# Designing a nanobody against a polymerase beta nucleotidyltransferase domain

The target is a polymerase beta nucleotidyltransferase domain-containing protein from Gammaproteobacteria.

Target sequence: MDIEEAATIVAKWAEQKKEISKVQFFGSRVKGTHTSESDLDVAIELVSNLDESGGLSIWMRSSDLWTEELNALLPCDVQAEWDDGENTDIINSGLLEARMLVYEKI

Starting nanobody, numbered sequentially like the target: QVQLVESGGGLVQAGGSLRLSCGASGTIDDFSVMGWYRQASGKQRELVASITSVGHTKYADSVKGRFTISRDNAKNTVYLQMNSLKPEDTAVYYCKAEDFFTDDSAVYWGQGTQVTVSS

In silico complex, binder last:
């Protein structure tokens, strides 16, 4: 599966999640340094109408289920990370190197 | 309300073949993923094979090369061709359908069909 096919699937999935405001891919699959065994790195932003404690609560309840759903939809394993703007060094460095916008809620 | 209906199970000699079918009954939306799980007596239910609506497949290592999953999107039906059957394949086989593209993500299970492979 190429990354554009994955983006189409993930965008359709994310559109149905009221809590998700934006999804981006990053990491080796966006940089083109990946193998067929590489994870797909996915940064998920949550709707800004929630305070930060509400965002954490949503992430803690949903991230395992969302990862299971995405793993079922894609031929590769998904590594999903919460992009809260501040708290994940992996997301910040990965997005600065390379990113691909997949979904953004209007 | 959606019901998944499995067919094609039964008793077969080792080395034989079976084809399982699973169709949805009732009002049906397209499912994003359909697949087969199995549960041998005393064991946990495990994935056997899955297929997305766009045709991407996954297989358990224990069945690769012997089993083939296929899907008819127009009928919301999934098939499992099981060749070179071994006694270890004896289990109840469950159809699963998942829809992650609607407002309320939904998971449906069939009631299961017994596959028994005799030596």

Every structure and binding outcome here is predicted, not measured.

## Around the target's L73

We begin in the binder's CDR2 with K58→F, which shows a predicted loss of affinity relative to the starting sequence. The lysine hydrogen-bonds to the backbone of target N71 and L74 and rests against P75. Phenylalanine cannot donate those bonds, which may be why the variant finds no reliable pose.

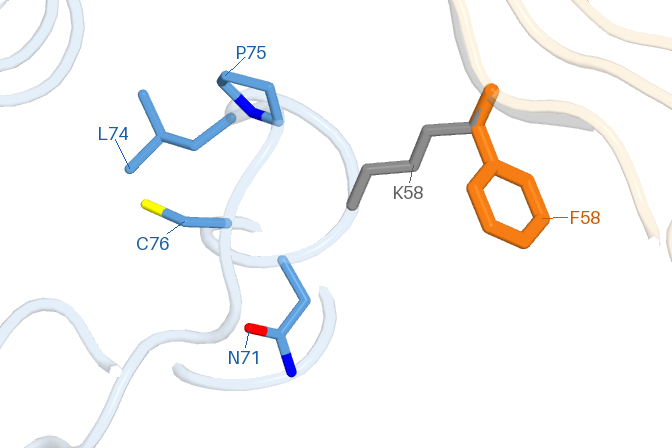
K58→F, overlaid on the parent's pose near target N71, L74 and P75, with the old side chain gray, the new one orange and the target blue. In every panel, a dashed line is a polar contact in that particular model; the discussion ignores those that don't recur across predictions.

With F100→L in CDR3, the binder is predicted to bind more readily. Both side chains lie against target E69 and L73, so the contacts alone don't explain the gain; perhaps the smaller leucine fits more comfortably. This becomes our parent sequence.

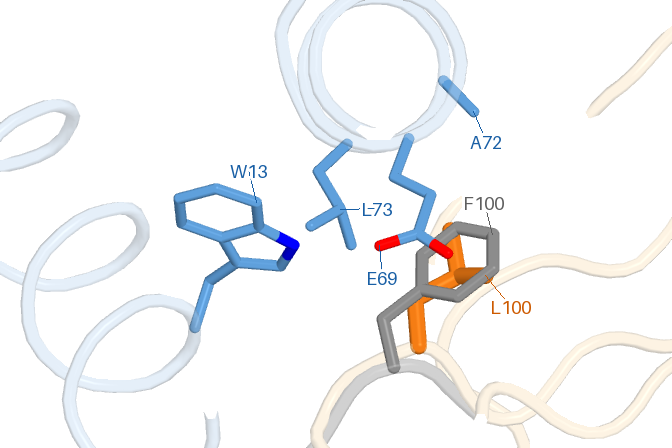
F100→L beside target E69 and L73.

The binder bearing S32→Y in CDR1 is expected to engage far less tightly than the parent sequence. Serine only grazes target L73, and with tyrosine no dependable pose emerges. There may be no room for a ring here.

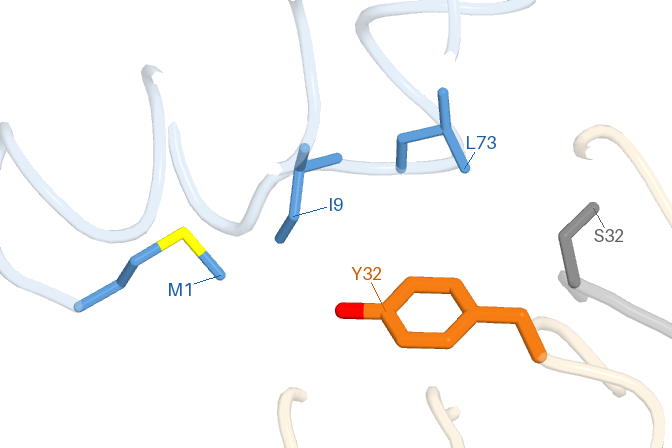
S32→Y near target I9 and L73.

## CDR2 and the target's N-terminal helix

Once H56→Y is introduced in CDR2, the modelled interaction strengthens. Histidine touches target M1 and P75 and hydrogen-bonds to E5. Tyrosine gives up M1 but keeps the other two, and its longer reach may suit the glutamate better. We carry it forward.

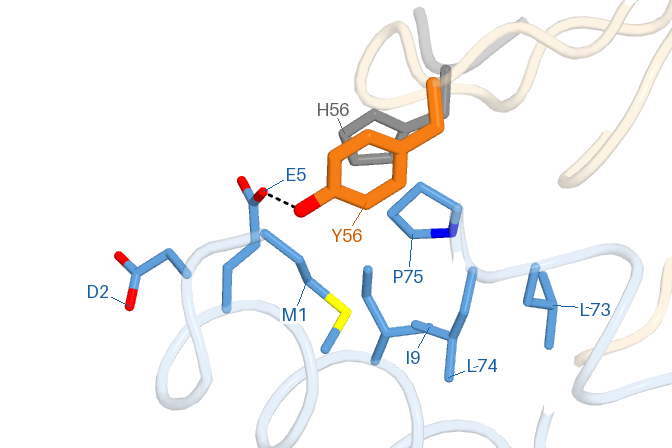
H56→Y among target M1, E5 and P75.

Now take away the hydroxyl: Y56→F shows a predicted loss of affinity. The ring nestles among target M1, E5, A6, L74 and P75, and binder T52 picks up I9, but the hydrogen bond to E5 is gone. That bond seems worth more than the added packing, so tyrosine stays.

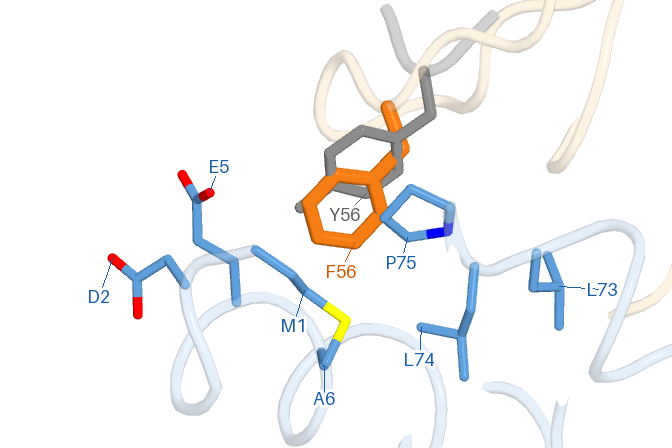
Y56→F among target E5, A6, L74 and P75.

With S32→G/Y56→R/L100→I/T102→A, the binder is predicted to bind far less readily. No convincing pose remains. The mutations disturb Y56's bond to target E5, L100's packing on E69 and L73, and the setting of T102's backbone bond to K17, but we cannot apportion the blame.

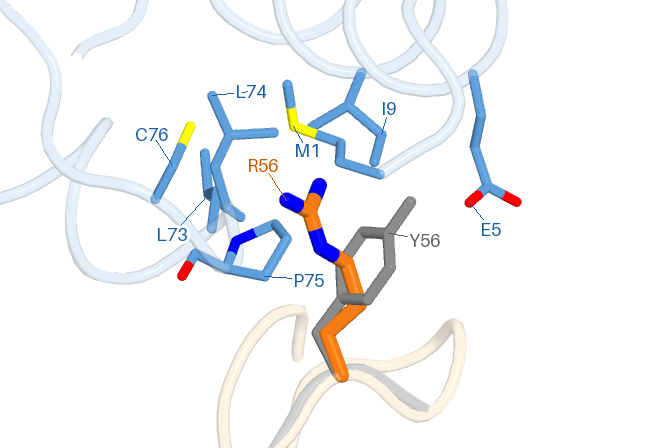
Y56→R, overlaid on the parent's pose near target E5 and P75.

The binder bearing V54→Y/E98→M is modelled to engage more tightly. In CDR2, valine merely brushes target I9, whereas tyrosine lies against both E5 and I9, and binder Y56 now packs there too. In CDR3, methionine just reaches target A72, where glutamate had no lasting contact. Fuller coverage of the helix is a plausible reason, though neither mutation is tested alone. Both join the parent sequence.

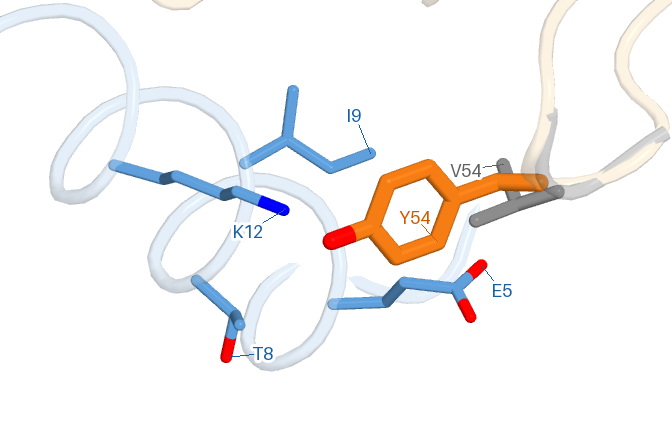
V54→Y beside target E5 and I9.

## CDR3 and the surface from W13 to K17

Once F101→P is introduced in CDR3, the predicted interaction weakens sharply. Phenylalanine fills a largely hydrophobic patch formed by target I9, K12, W13 and L73. Proline lacks that reach and constrains the backbone, which probably explains why no reliable pose is found.

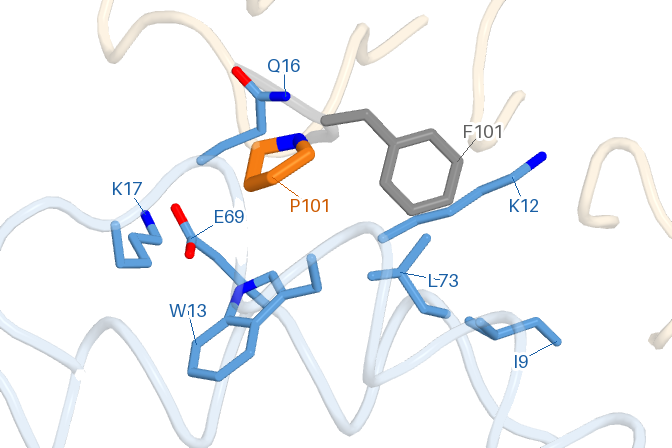
F101→P facing target I9, K12, W13 and L73.

Next, Y54→E/Y56→F/F101→L/S105→M shows a large predicted loss of affinity. Glutamate hardly reaches target I9, phenylalanine loses the bond to E5, and leucine lets go of I9. Methionine trades serine's hydrogen bonds to target K17 and E69 for contact with Q16. Binder K58 gains a bond to the backbone of target C76, apparently too little to compensate.

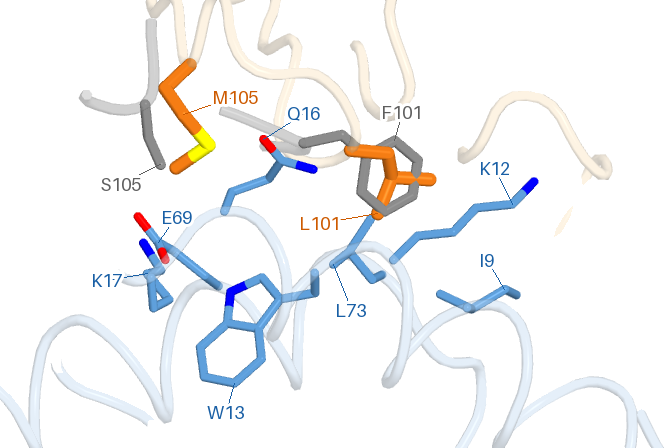
F101→L and S105→M near target W13, Q16, K17 and E69.

With S32→N/T102→A/D103→G/D104→P, the binder is predicted to bind more readily. Asparagine settles against target L73, which serine only grazed. Glycine removes a negative charge near target E19, alanine gives up a backbone bond to K17, and proline makes no steady contact. Meanwhile, binder Y54 leaves target E5 to pack against L73 and hydrogen-bond to its backbone, and Y56 releases I9. Less repulsion and a better grip on L73 could both help. All four mutations enter the parent sequence, and they share the credit.

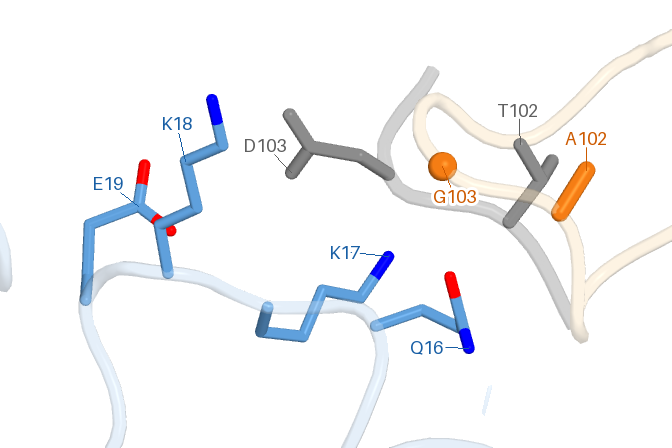
D103→G and T102→A near target Q16, K17 and E19.

The binder bearing V33→P/T52→S/Y54→R/S105→P is expected to engage far less tightly. Binder positions 33 and 54 both lose target L73, although S52 keeps it. Position 105 loses its bonds to target K17 and E69, and binder F101 slips off I9. Notice that salt bridges form, from binder R54 to target E5 and from K58 to D77, yet they don't rescue the variant.

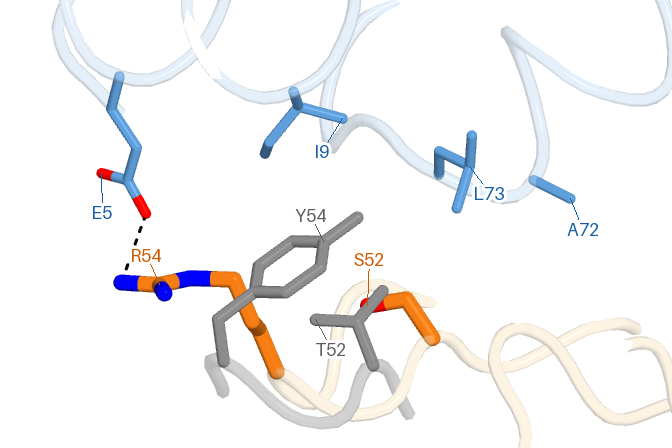
Y54→R and T52→S near target E5, I9 and L73.

Once L100→I is introduced, the modelled interaction weakens greatly. Isoleucine still touches target E69 and L73, so look at its neighbors: binder N32 and V33 lose L73, and F101 loses I9. Branching next to the backbone may push the loops out of place, a problem that neither leucine nor phenylalanine would have.

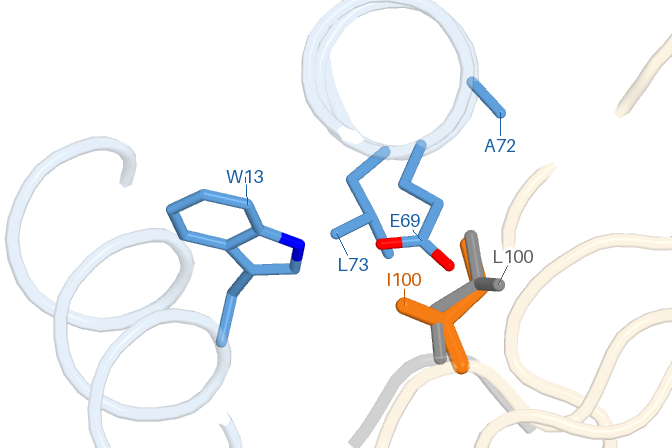
L100→I beside target E69 and L73.

G103→T shows essentially no change in predicted affinity. Threonine hydrogen-bonds to target Q16, which glycine only skims. At this edge of the interface, the bond may simply replace one to water. We keep glycine.

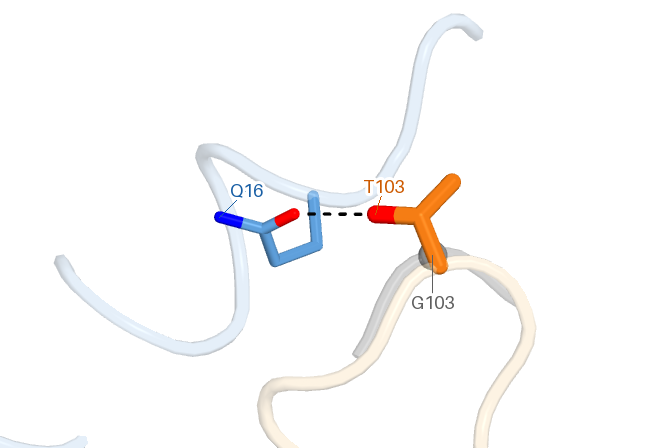
G103→T beside target Q16.

## The rim and center of the interface

With D30→S in CDR1, the binder is predicted to bind about as before. Neither residue has a lasting contact with the target, which fits the lack of effect. The parent sequence keeps aspartate.

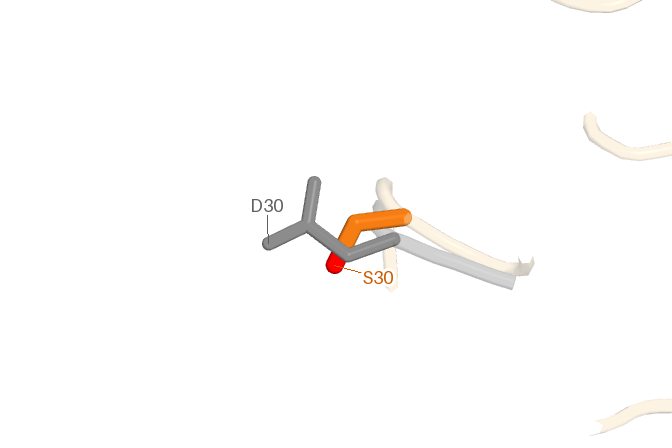
D30→S, with no target residue close enough to draw.

The binder bearing F101→V is modelled to engage far less tightly. Valine retains target K12, W13 and L73 but falls short of I9, and binder Y54 loses both its packing and its hydrogen bond at L73. The phenyl ring seems to support the neighboring loop as well as filling its own patch.

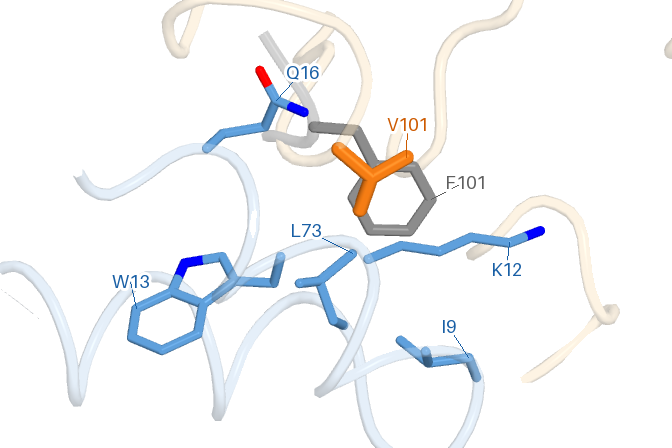
F101→V facing target I9, K12, W13 and L73.

Once S105→Y is introduced in CDR3, the predicted interaction weakens sharply. Serine hydrogen-bonds to target K17 and E69, while tyrosine only leans on E69. Binder G103 gains a backbone bond to target Q16, but N32 and V33 lose L73. The bulky ring probably disturbs how the binder sits.

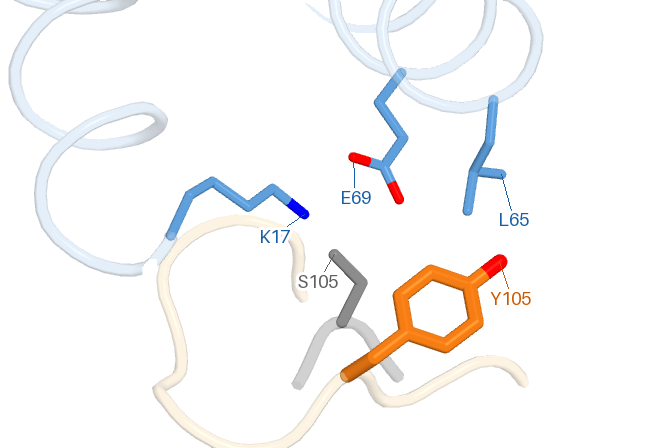
S105→Y near target K17 and E69.

Y54→G shows a predicted loss of affinity. Tyrosine spans target I9 and L73 and bonds to the L73 backbone, whereas glycine holds on to nothing. Binder Y56 gains contact with target M1, seemingly a poor exchange. Here we have direct support for keeping Y54.

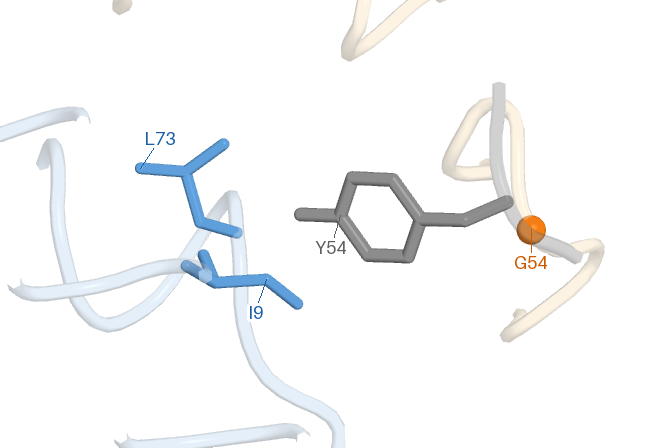
Y54→G near target I9 and L73.

With T52→P/F101→W/A102→S/G103→V, the binder is predicted to bind far less readily, and its pose shifts. Tryptophan lies against target Q16 instead of phenylalanine's patch, proline only grazes A72 and L73, and positions 102 and 103 lose their light touch on Q16. Binder F31 and Y54 gain target K12 and Y56 gains I9, but N32 and V33 lose L73, and Y54 loses its bond there. Tryptophan may be too large, though it isn't tested alone.

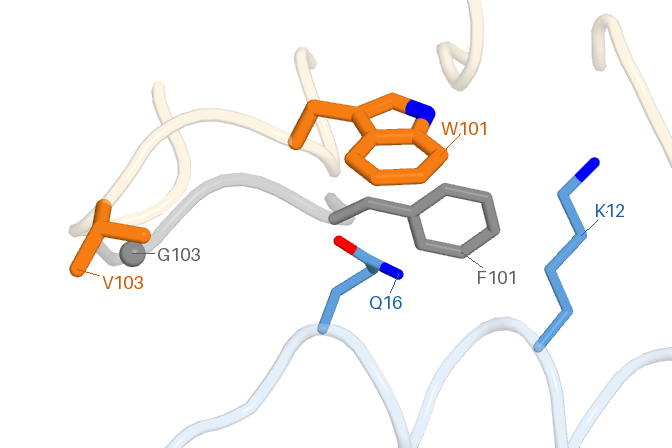
F101→W and G103→V near target K12 and Q16, with the parent overlaid on the new pose.

## The whole interface

The best design carries S32→N/V54→Y/H56→Y/E98→M/F100→L/T102→A/D103→G/D104→P. It is predicted to bind far better than the starting nanobody, with a confidently modelled interface.

Final sequence: QVQLVESGGGLVQAGGSLRLSCGASGTIDDFNVMGWYRQASGKQRELVASITSYGYTKYADSVKGRFTISRDNAKNTVYLQMNSLKPEDTAVYYCKAMDLFAGPSAVYWGQGTQVTVSS

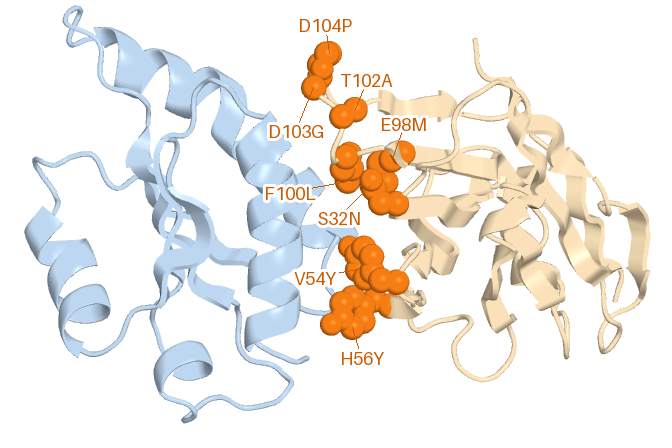
The final complex, with the target pale blue, the binder pale orange and side chains that differ from the start as orange spheres.

So what does this target want? The predictions favor a close fit around its L73, which binder N32, V33, T52, Y54, L100 and F101 all touch. Shape matters here: leucine is preferred at 100, phenylalanine at 101 to cover target I9, K12 and W13, and tyrosine at 54 to bridge I9 and L73.

Around that center, they favor well-placed hydrogen bonds: binder Y56 to target E5, K58 to the backbone of N71 and L74, and a small S105 to K17 and E69. Binder position 30 tolerates aspartate or serine, and 103 takes glycine or threonine, though a negative charge there, near target E19, may be best left out.

The predictions argue against bulky rings at binder positions 32 and 105, isoleucine at 100, small replacements at 54 or 101, and phenylalanine in place of the hydrogen-bond donors at 56 and 58. Above all, be wary of a new contact that costs the binder its hold on the target's L73.